The target was a Knr4/Smi1-like domain-containing protein from Bacteroidota, or possibly one domain of it. Its binding site was a patch of strands and loops, with both hydrophobic and charged side chains. The binder was a 116-residue nanobody, numbered here sequentially rather than by an antibody convention.

Target sequence: MNLLSQHLQFITKKSDHETLNKRFQTRYSYLPDDYLAFLKTYSLLTNQSDTTWFNSIADFNETNDENDFKWNEFEIQSLDAFDGDVEIEQEVKNFWNKHIPIILSVKKGYSYFAINVSEENFGKIYYGDEPEFEEAVLVSNSFTSFIEAIQNKSLKKEYLDLF

Starting nanobody: QVQLVESGGGLVRTGGSLRLSCAASGSISRLIIVKWYRQAPGLQREWIATIGVRGLVEYASSVEGRFTGSRENEETVYLYLNNLEPEDTAVYYCEVEDPRRGVSYWGQGTQVTVSS

Folding the sequences together gives this model.
């Protein structure tokens, strides 16, 4: 069990045993085991100011309030920006088909961390921000290494400052 | 043009309650991060609550347990003031931070007066 709430002063709520729905699983058939285990631990995990949060199962299932920030908000914004350009819209969809946004932030503009689920890069953690969300940068080789780096404060300062 | 409108202030007795609202107008389409402040006569503006993008609320210790913030929808938030004391007399302001534009918007404030 990760002790994120004790070390990083996240605000947490334990899971209510909700499981990922069919719509999500159709798009993302395989998840890294370490991320899936973590995802089942918390139903709420956010920083103190509620400006940087982990997407929960309820977020992915879209069972939260309609006014909530959507789990795929930045995909939606990118598609809206390129509305009418079928080739660019498909490139945006291809990117997000391979990247599950696991953390969203509005603290220093819009940014995210995502876990890659393609065969080539399975489990790797990427960072992206506005305006070109899909120009992502590799941050860590696994979810476990990423969480350990947050706990040990060994990530780059600009990433740690989001929390 | 005014971007935010606070309302719901007024005169109440000690122990009374009020509901303040902060509502978007003009070009603000979504309240991202909403902060409540108050300013008593002759004092500096004091932060009292932050309502996050997901509706989680952080409170200053001076009001925790008595004040409750909530997000009604993407354009409106409330601050419920309970168990009011004369020391709560102030002009109450909301501030909305828009990190995409790198700016903040402020309302003109709403007066709360608590009589003994």
């Amino acid at each position: 069990m990760n002790l994120l709430s004790q070390h990083l002063q996240f605000i947490t709520k334990k899971s209510d045993h909700e499981t990922l729905n069919k719509r999500f699983q159709t798009r993302y058939s395989y998840l890294p085991d370490d991320y899936l285990a973590f995802l089942k631990t918390y139903s709420l995990l956010t920083n103190q100011s509620d400006t940087t949060w982990f997407n929960s199962i309820a977020d992915f299932n879209e069972t939260n309030d309609e006014n909530d920030f959507k789990w795929n908000e930045f995909e939606i914004q990118s598609l809206d920006a390129f509305d009418g350009d079928v080739e660019i819209e498909q490139e945006v969809k291809n990117f997000w088909n391979k990247h599950i946004p696991i953390i969203l932030s509005v603290k220093k503009g819009y940014s995210y961390f995502a876990i890659n689920v393609s065969e080539e890069n399975f489990g790797k953690i990427y960072y992206g921000d506005e305006p070109e969300f899909e120009e992502a940068v590799l941050v860590s080789n696994s979810f476990t290494s990423f969480i350990e780096a947050i706990q040990n404060k060994s990530l780059k300062k600009e990433y740690l400052d989001l929390f | 043009q005014v971007q935010l409108v606070e309302s719901g202030g007024g005169l109440v007795r000690t122990g009374g309650s009020l509901r303040l609202s902060c509502a978007a107008s003009g070009s603000i389409s979504r309240l991202i991060i909403v902060k409540w402040y108050r300013q008593a006569p002759g004092l500096q503006r004091e932060w009292i609550a932050t309502i996050g993008v997901r509706g989680l609320v952080e409170y200053a210790s001076s009001v925790e347990g008595r004040f409750t913030g909530s997000r009604e929808n993407e354009e409106t938030v409330y601050l419920y003031l309970n168990n009011l004391e004369p020391e709560d007399t102030a002009v109450y302001y909301c501030e909305v931070e828009d990190p995409r534009r790198g700016v903040s918007y402020w309302g003109q404030g709403t007066q709360v007066t608590v009589s003994s």

All structures and binding outcomes described here came from computation, not measurement. In the starting model, the nanobody's CDR2 lay against target I11, D50, W53, D59 and F69, its CDR1 against T51 and V106, and its CDR3 against V106, Y110 and E130. Each design was built on the best so far, the incumbent, and compared with it.

## Design 1: E58Q

Binder E58, in CDR2, had no steady contact with the target. Carrying E58Q, the nanobody was predicted to outperform the starting design in binding. Q58 hydrogen-bonded to the backbone of target Q48, and binder R54 traded its other contacts with target D50 for a salt bridge. The amide could donate a hydrogen bond where the carboxylate could not, and removing a negative charge near this acidic site may also have helped. This design became the incumbent.

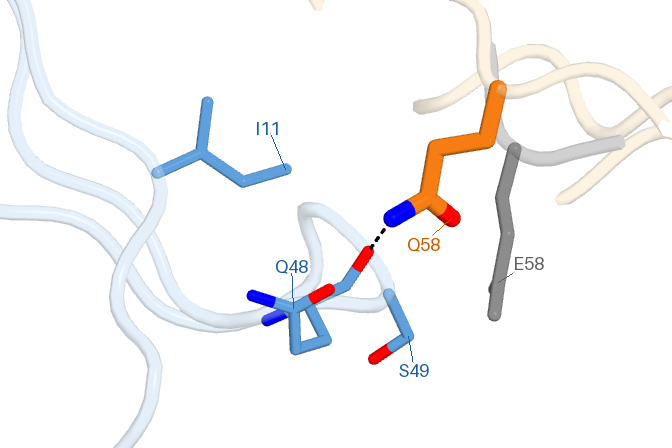
E58Q beside target I11, Q48 and S49, with the old side chain in gray, the new one in orange and target residues in blue. Each close-up shows one of several predicted models, with close polar atoms joined by dashes; the description keeps to bonds found in a majority of the models.

## Design 2: R54Y/G55K

In CDR2, R54 formed a salt bridge with target D50 and rested on W53, while G55 made no steady contact. The R54Y/G55K variant's predicted affinity increased. Y54 packed against target L44, W53 and D59 and hydrogen-bonded to D59, K55 also reached L44, and both backbones bonded to D50. Broader packing probably outweighed the lost salt bridge, though neither substitution could be credited alone. Both were carried forward.

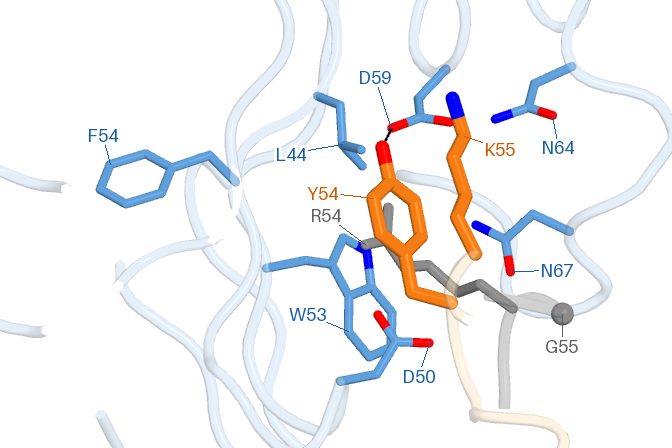
R54Y/G55K with target L44, D50, W53 and D59.

## Design 3: V53F

Binder V53, in CDR2, touched target W53, F69 and V106, and its backbone bonded to D50. Against the incumbent, V53F likely tied on predicted binding. F53 kept those partners and added a backbone-to-backbone bond with D50, while binder R30 gained contact with target Y110 and binder R100 lost it. The hydrophobic patch apparently accommodated either side chain. The incumbent stayed.

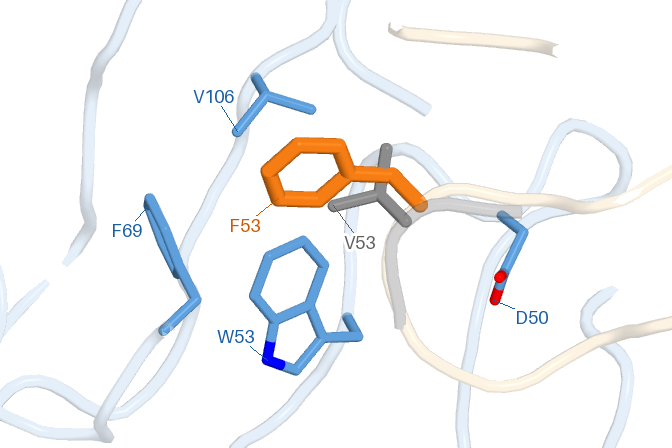
V53F among target D50, W53, F69 and V106.

## Design 4: G52H

G52, in CDR2, only grazed target D50. With G52H, predicted affinity fell far below the incumbent's. No reliable pose emerged, so new contacts could not be assigned. A ring in place of glycine may have crowded the approach to D50 or distorted the loop, and the design was set aside.

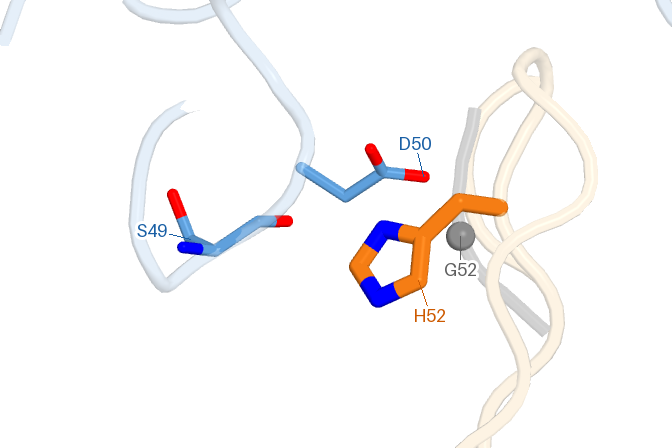
G52H laid onto the incumbent's pose, beside target S49 and D50.

## Design 5: V53F/R100K

Binder V53 sat on target W53, F69 and V106, while R100, in CDR3, lay against target Y110 and formed a salt bridge with E130. The computed outcome of V53F/R100K was positive for binding. The pose shifted: F53 kept the hydrophobic patch, and K100 moved onto target K108. Binder R30, in CDR1, left target F69 and E73 to take over Y110 and E130.

Because V53F alone had tied, the gain seemed to need R100K, by itself or together with F53. Removing one arginine may have freed E130 for the other. The pair entered the incumbent.

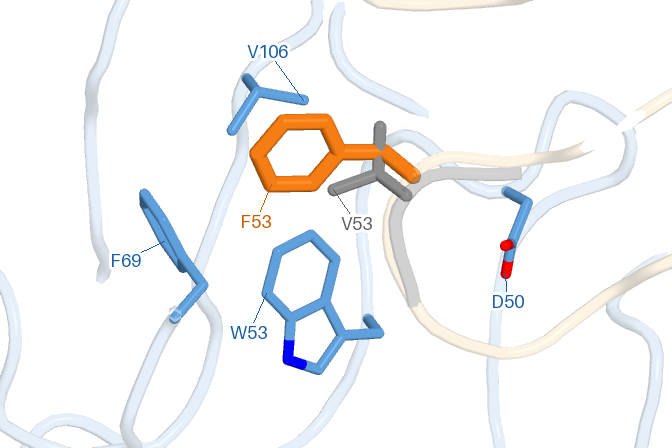
The V53F substitution of this pair, with target D50, W53, F69 and V106.

## Design 6: I32F/L56Y

I32, in CDR1, touched target V106, while L56, in CDR2, lay against target I11, T46 and D50. I32F/L56Y greatly weakened predicted binding, and the complex could not be modelled with confidence. Either aromatic ring may have been too large for a space that had suited an aliphatic side chain. Neither was kept.

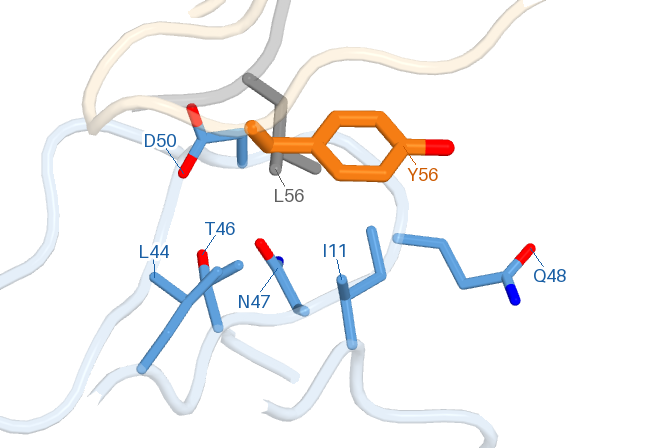
L56Y with target I11, L44, T46 and D50.

## Design 7: Y54L/K55L

Binder Y54 packed against target L44, W53 and D59 and hydrogen-bonded to D59, and binder K55 shared L44. The nanobody bearing Y54L/K55L was predicted to underperform the incumbent by a wide margin. It had no dependable pose. Leucines could supply neither the tyrosine's ring and hydroxyl nor a positive charge near the target's aspartates, and either loss could have mattered. The incumbent stood.

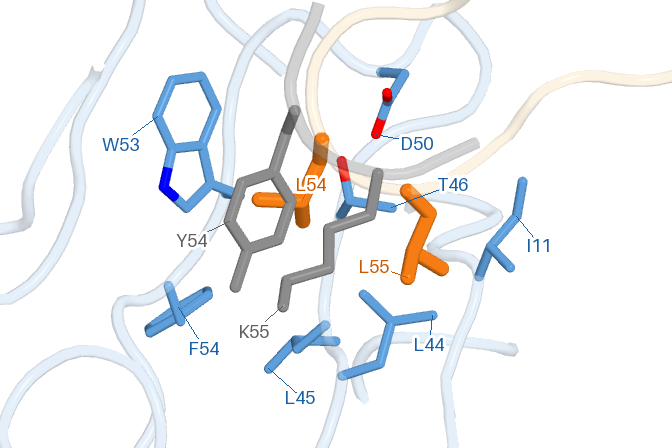
Y54L/K55L laid onto the incumbent's pose, near target L44, D50 and W53.

## Design 8: R30I/Y54H

Binder R30 engaged target Y110 and E130, and binder Y54 spanned target L44, W53 and D59. The R30I/Y54H variant's computed affinity decreased sharply. I30 found no steady partner. H54 still hydrogen-bonded to D59 and packed on W53, but neither it nor binder K55 touched L44. The lost salt bridge to E130 and the thinner packing were both plausible causes, and the pair was dropped.

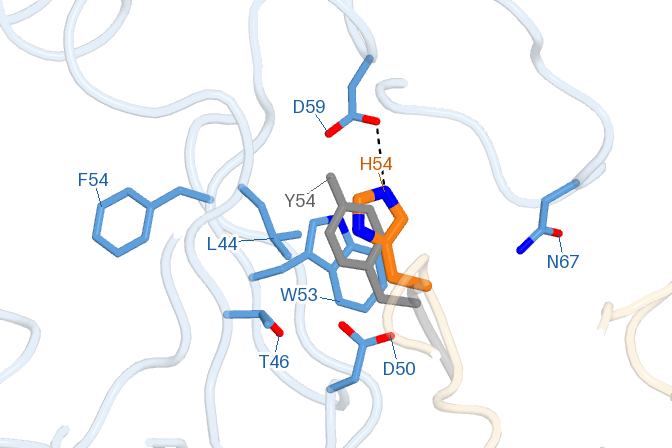
Y54H with target L44, D50, W53 and D59.

## Design 9: R101L

R101, in CDR3, had no steady partner on the target. R101L likely drew level with the incumbent in modelled binding. L101 made no steady contact either, suggesting that this position lay outside the interface, where exchanging a charge for a hydrophobic group mattered little. R101 was retained.

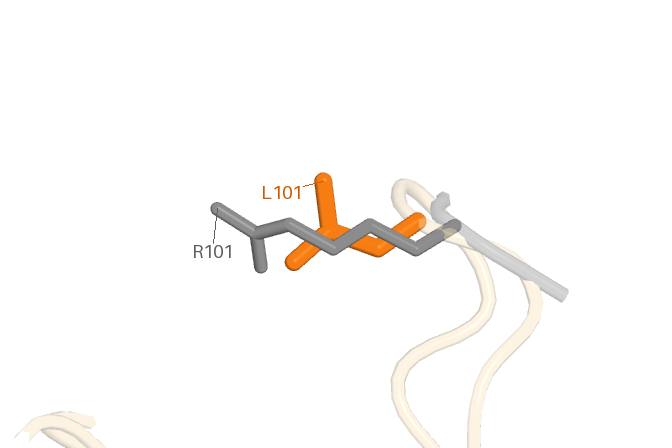
R101L, with no target residue close enough to be drawn.

## Design 10: L56V/P99Q

Binder L56 touched target I11, T46 and D50, and P99, in CDR3, rested on target K107. With L56V/P99Q, expected affinity was neither raised nor lowered. V56 kept I11 and D50 but lost T46, Q99 made no steady contact, and binder K55 gained a salt bridge with target D59. A smaller aliphatic residue apparently sufficed at position 56, although new contacts may have offset small losses. The incumbent was unchanged.

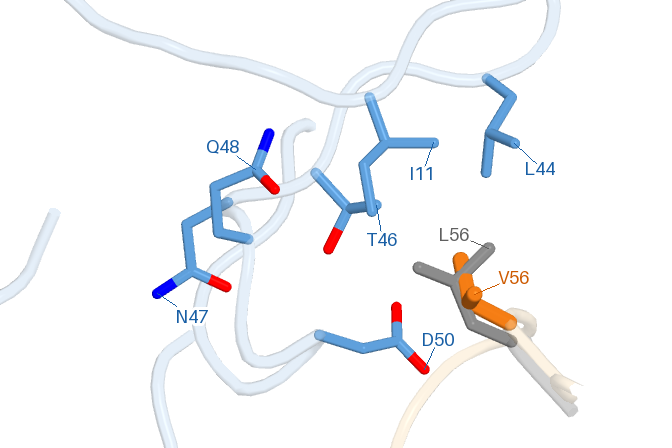
L56V with target I11, T46 and D50.

## Design 11: R30L/Y54L

Binder R30 formed the salt bridge with target E130, and binder Y54 the hydrogen bond with target D59. The calculation for R30L/Y54L came out strongly negative for binding, with no trustworthy pose. Leucine could reproduce neither polar interaction. As in design 8, the two positions changed together, so their shares of the loss remained unknown. The design was discarded.

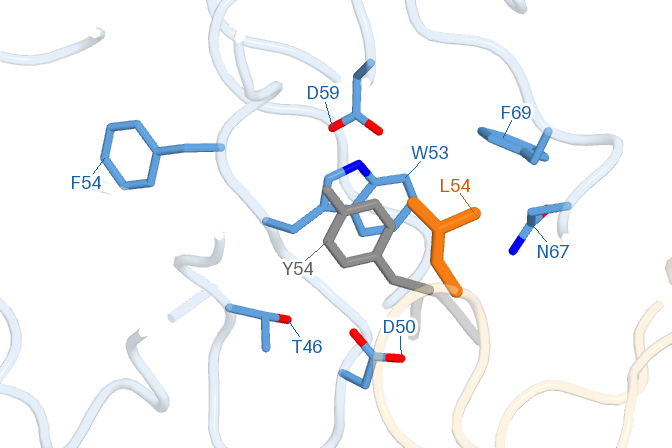
Y54L with target D50, W53, D59 and F69.

## Design 12: P99D/K100Y

In CDR3, P99 and K100 lay against target K107 and K108, respectively. P99D/K100Y had no appreciable effect on predicted binding. Y100 still packed on K108, but D99 made no steady contact despite the nearby lysines. This edge of the interface seemed tolerant of very different side chains, and the incumbent remained.

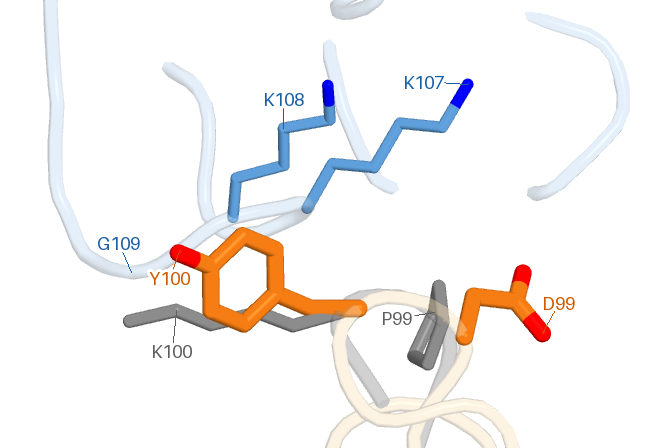
P99D/K100Y beside target K107, K108 and G109.

## Design 13: G52Y/Y54D

Binder G52 skimmed target D50, and binder Y54 lay on target L44, W53 and D59. With G52Y/Y54D, the nanobody was expected to bind far less well than the incumbent. It adopted a different pose, with Y52 at target G109 and E130, and D54 at K107 and K108. Bulk at position 52 and a carboxylate facing the target's aspartates could each have displaced CDR2. Neither substitution was adopted.

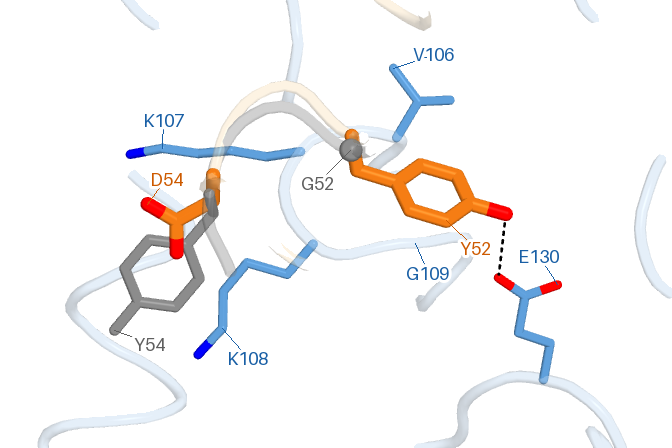
G52Y/Y54D near target K107, K108, G109 and E130, with the incumbent laid onto the new pose.

## Design 14: Y54V/L56Y

Binder Y54 and L56 both bonded to target D50 through their backbones, with their side chains on W53 and I11, respectively, among other partners. The Y54V/L56Y variant's modelled affinity dropped steeply, and its pose was uncertain. Valine may have been too short to replace the tyrosine, and Y56, also present in design 6, may have been too bulky. The incumbent held.

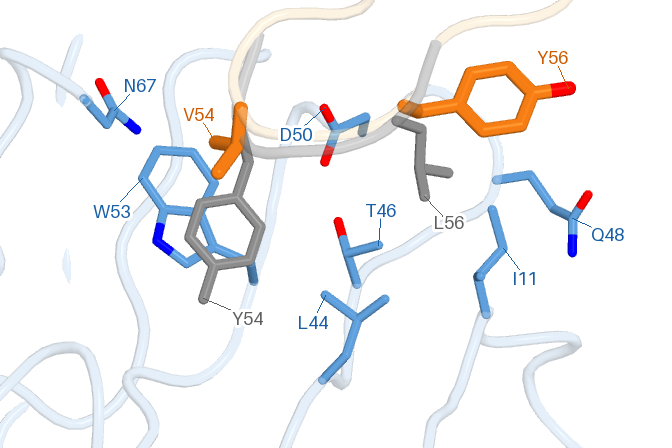
Y54V/L56Y with target I11, T46, D50 and W53.

## Design 15: Y54R/L56S

Binder Y54 covered target L44, W53 and D59, and binder L56 covered target I11, T46 and D50. In the prediction, Y54R/L56S likely lost heavily to the incumbent on binding. R54, the starting residue, formed a salt bridge with D50 and touched W53, but S56 had no steady contact. Binder F53 also lost its backbone bonds to D50. One salt bridge apparently could not replace this packing and hydrogen bonding, and the pair was rejected.

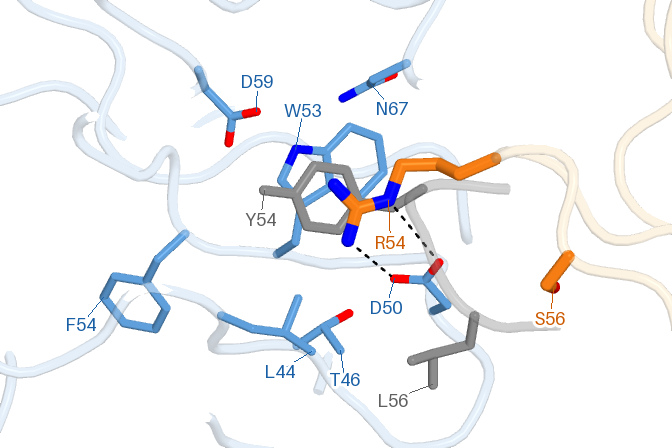
Y54R/L56S with target L44, T46, D50, W53 and D59.

## Design 16: F53E

Binder F53 packed against target W53, F69 and V106. Relative to the incumbent, F53E lowered predicted affinity by a large amount. E53 kept only a backbone bond to target D50. The pose shifted, and binder R30 lost target Y110 and E130. A carboxylate was probably ill suited to a hydrophobic patch beside an aspartate, so F53 stayed.

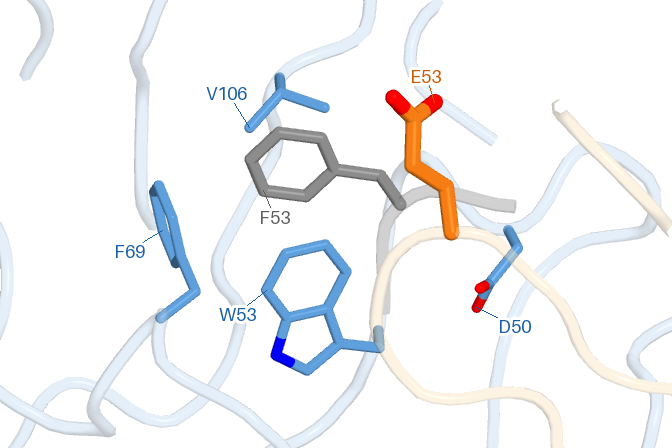
F53E among target D50, W53, F69 and V106.

## What the target favored

The best design overall was design 5, carrying V53F/R54Y/G55K/E58Q/R100K. It was predicted to bind far better than the starting nanobody, and its interface was modelled with confidence.

Final nanobody: QVQLVESGGGLVRTGGSLRLSCAASGSISRLIIVKWYRQAPGLQREWIATIGFYKLVQYASSVEGRFTGSRENEETVYLYLNNLEPEDTAVYYCEVEDPKRGVSYWGQGTQVTVSS

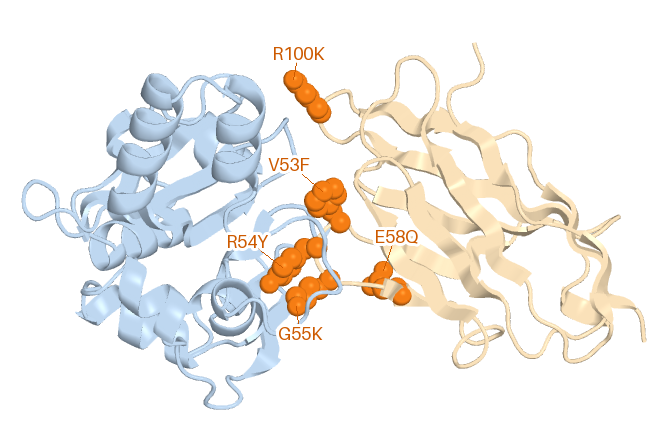
The whole final complex, with the target in pale blue, the binder in pale orange and the side chains that differ from the start as orange spheres.

The predictions favored an interface carried by CDR2, with the backbone of binder residues 53 to 56 hydrogen-bonded to target D50. Binder position 53 called for a hydrophobic side chain, valine or phenylalanine, against target W53, F69 and V106. At position 54, tyrosine combined packing on target L44 and W53 with a hydrogen bond to D59. Every design that replaced it fared far worse, though each also carried a second substitution.

Around this core, the models favored binder glycine at 52, lysine at 55 (introduced with Y54), leucine or valine at 56, and glutamine over glutamate at 58. Outside CDR2, they appeared to favor binder R30 against target Y110 and E130, with lysine or tyrosine at 100, while positions 99 and 101 tolerated the changes tried. The predictions argued against bulk at 52 and a negative charge at 53 and, on evidence from paired substitutions only, against aspartate at 54 and tyrosine or serine at 56.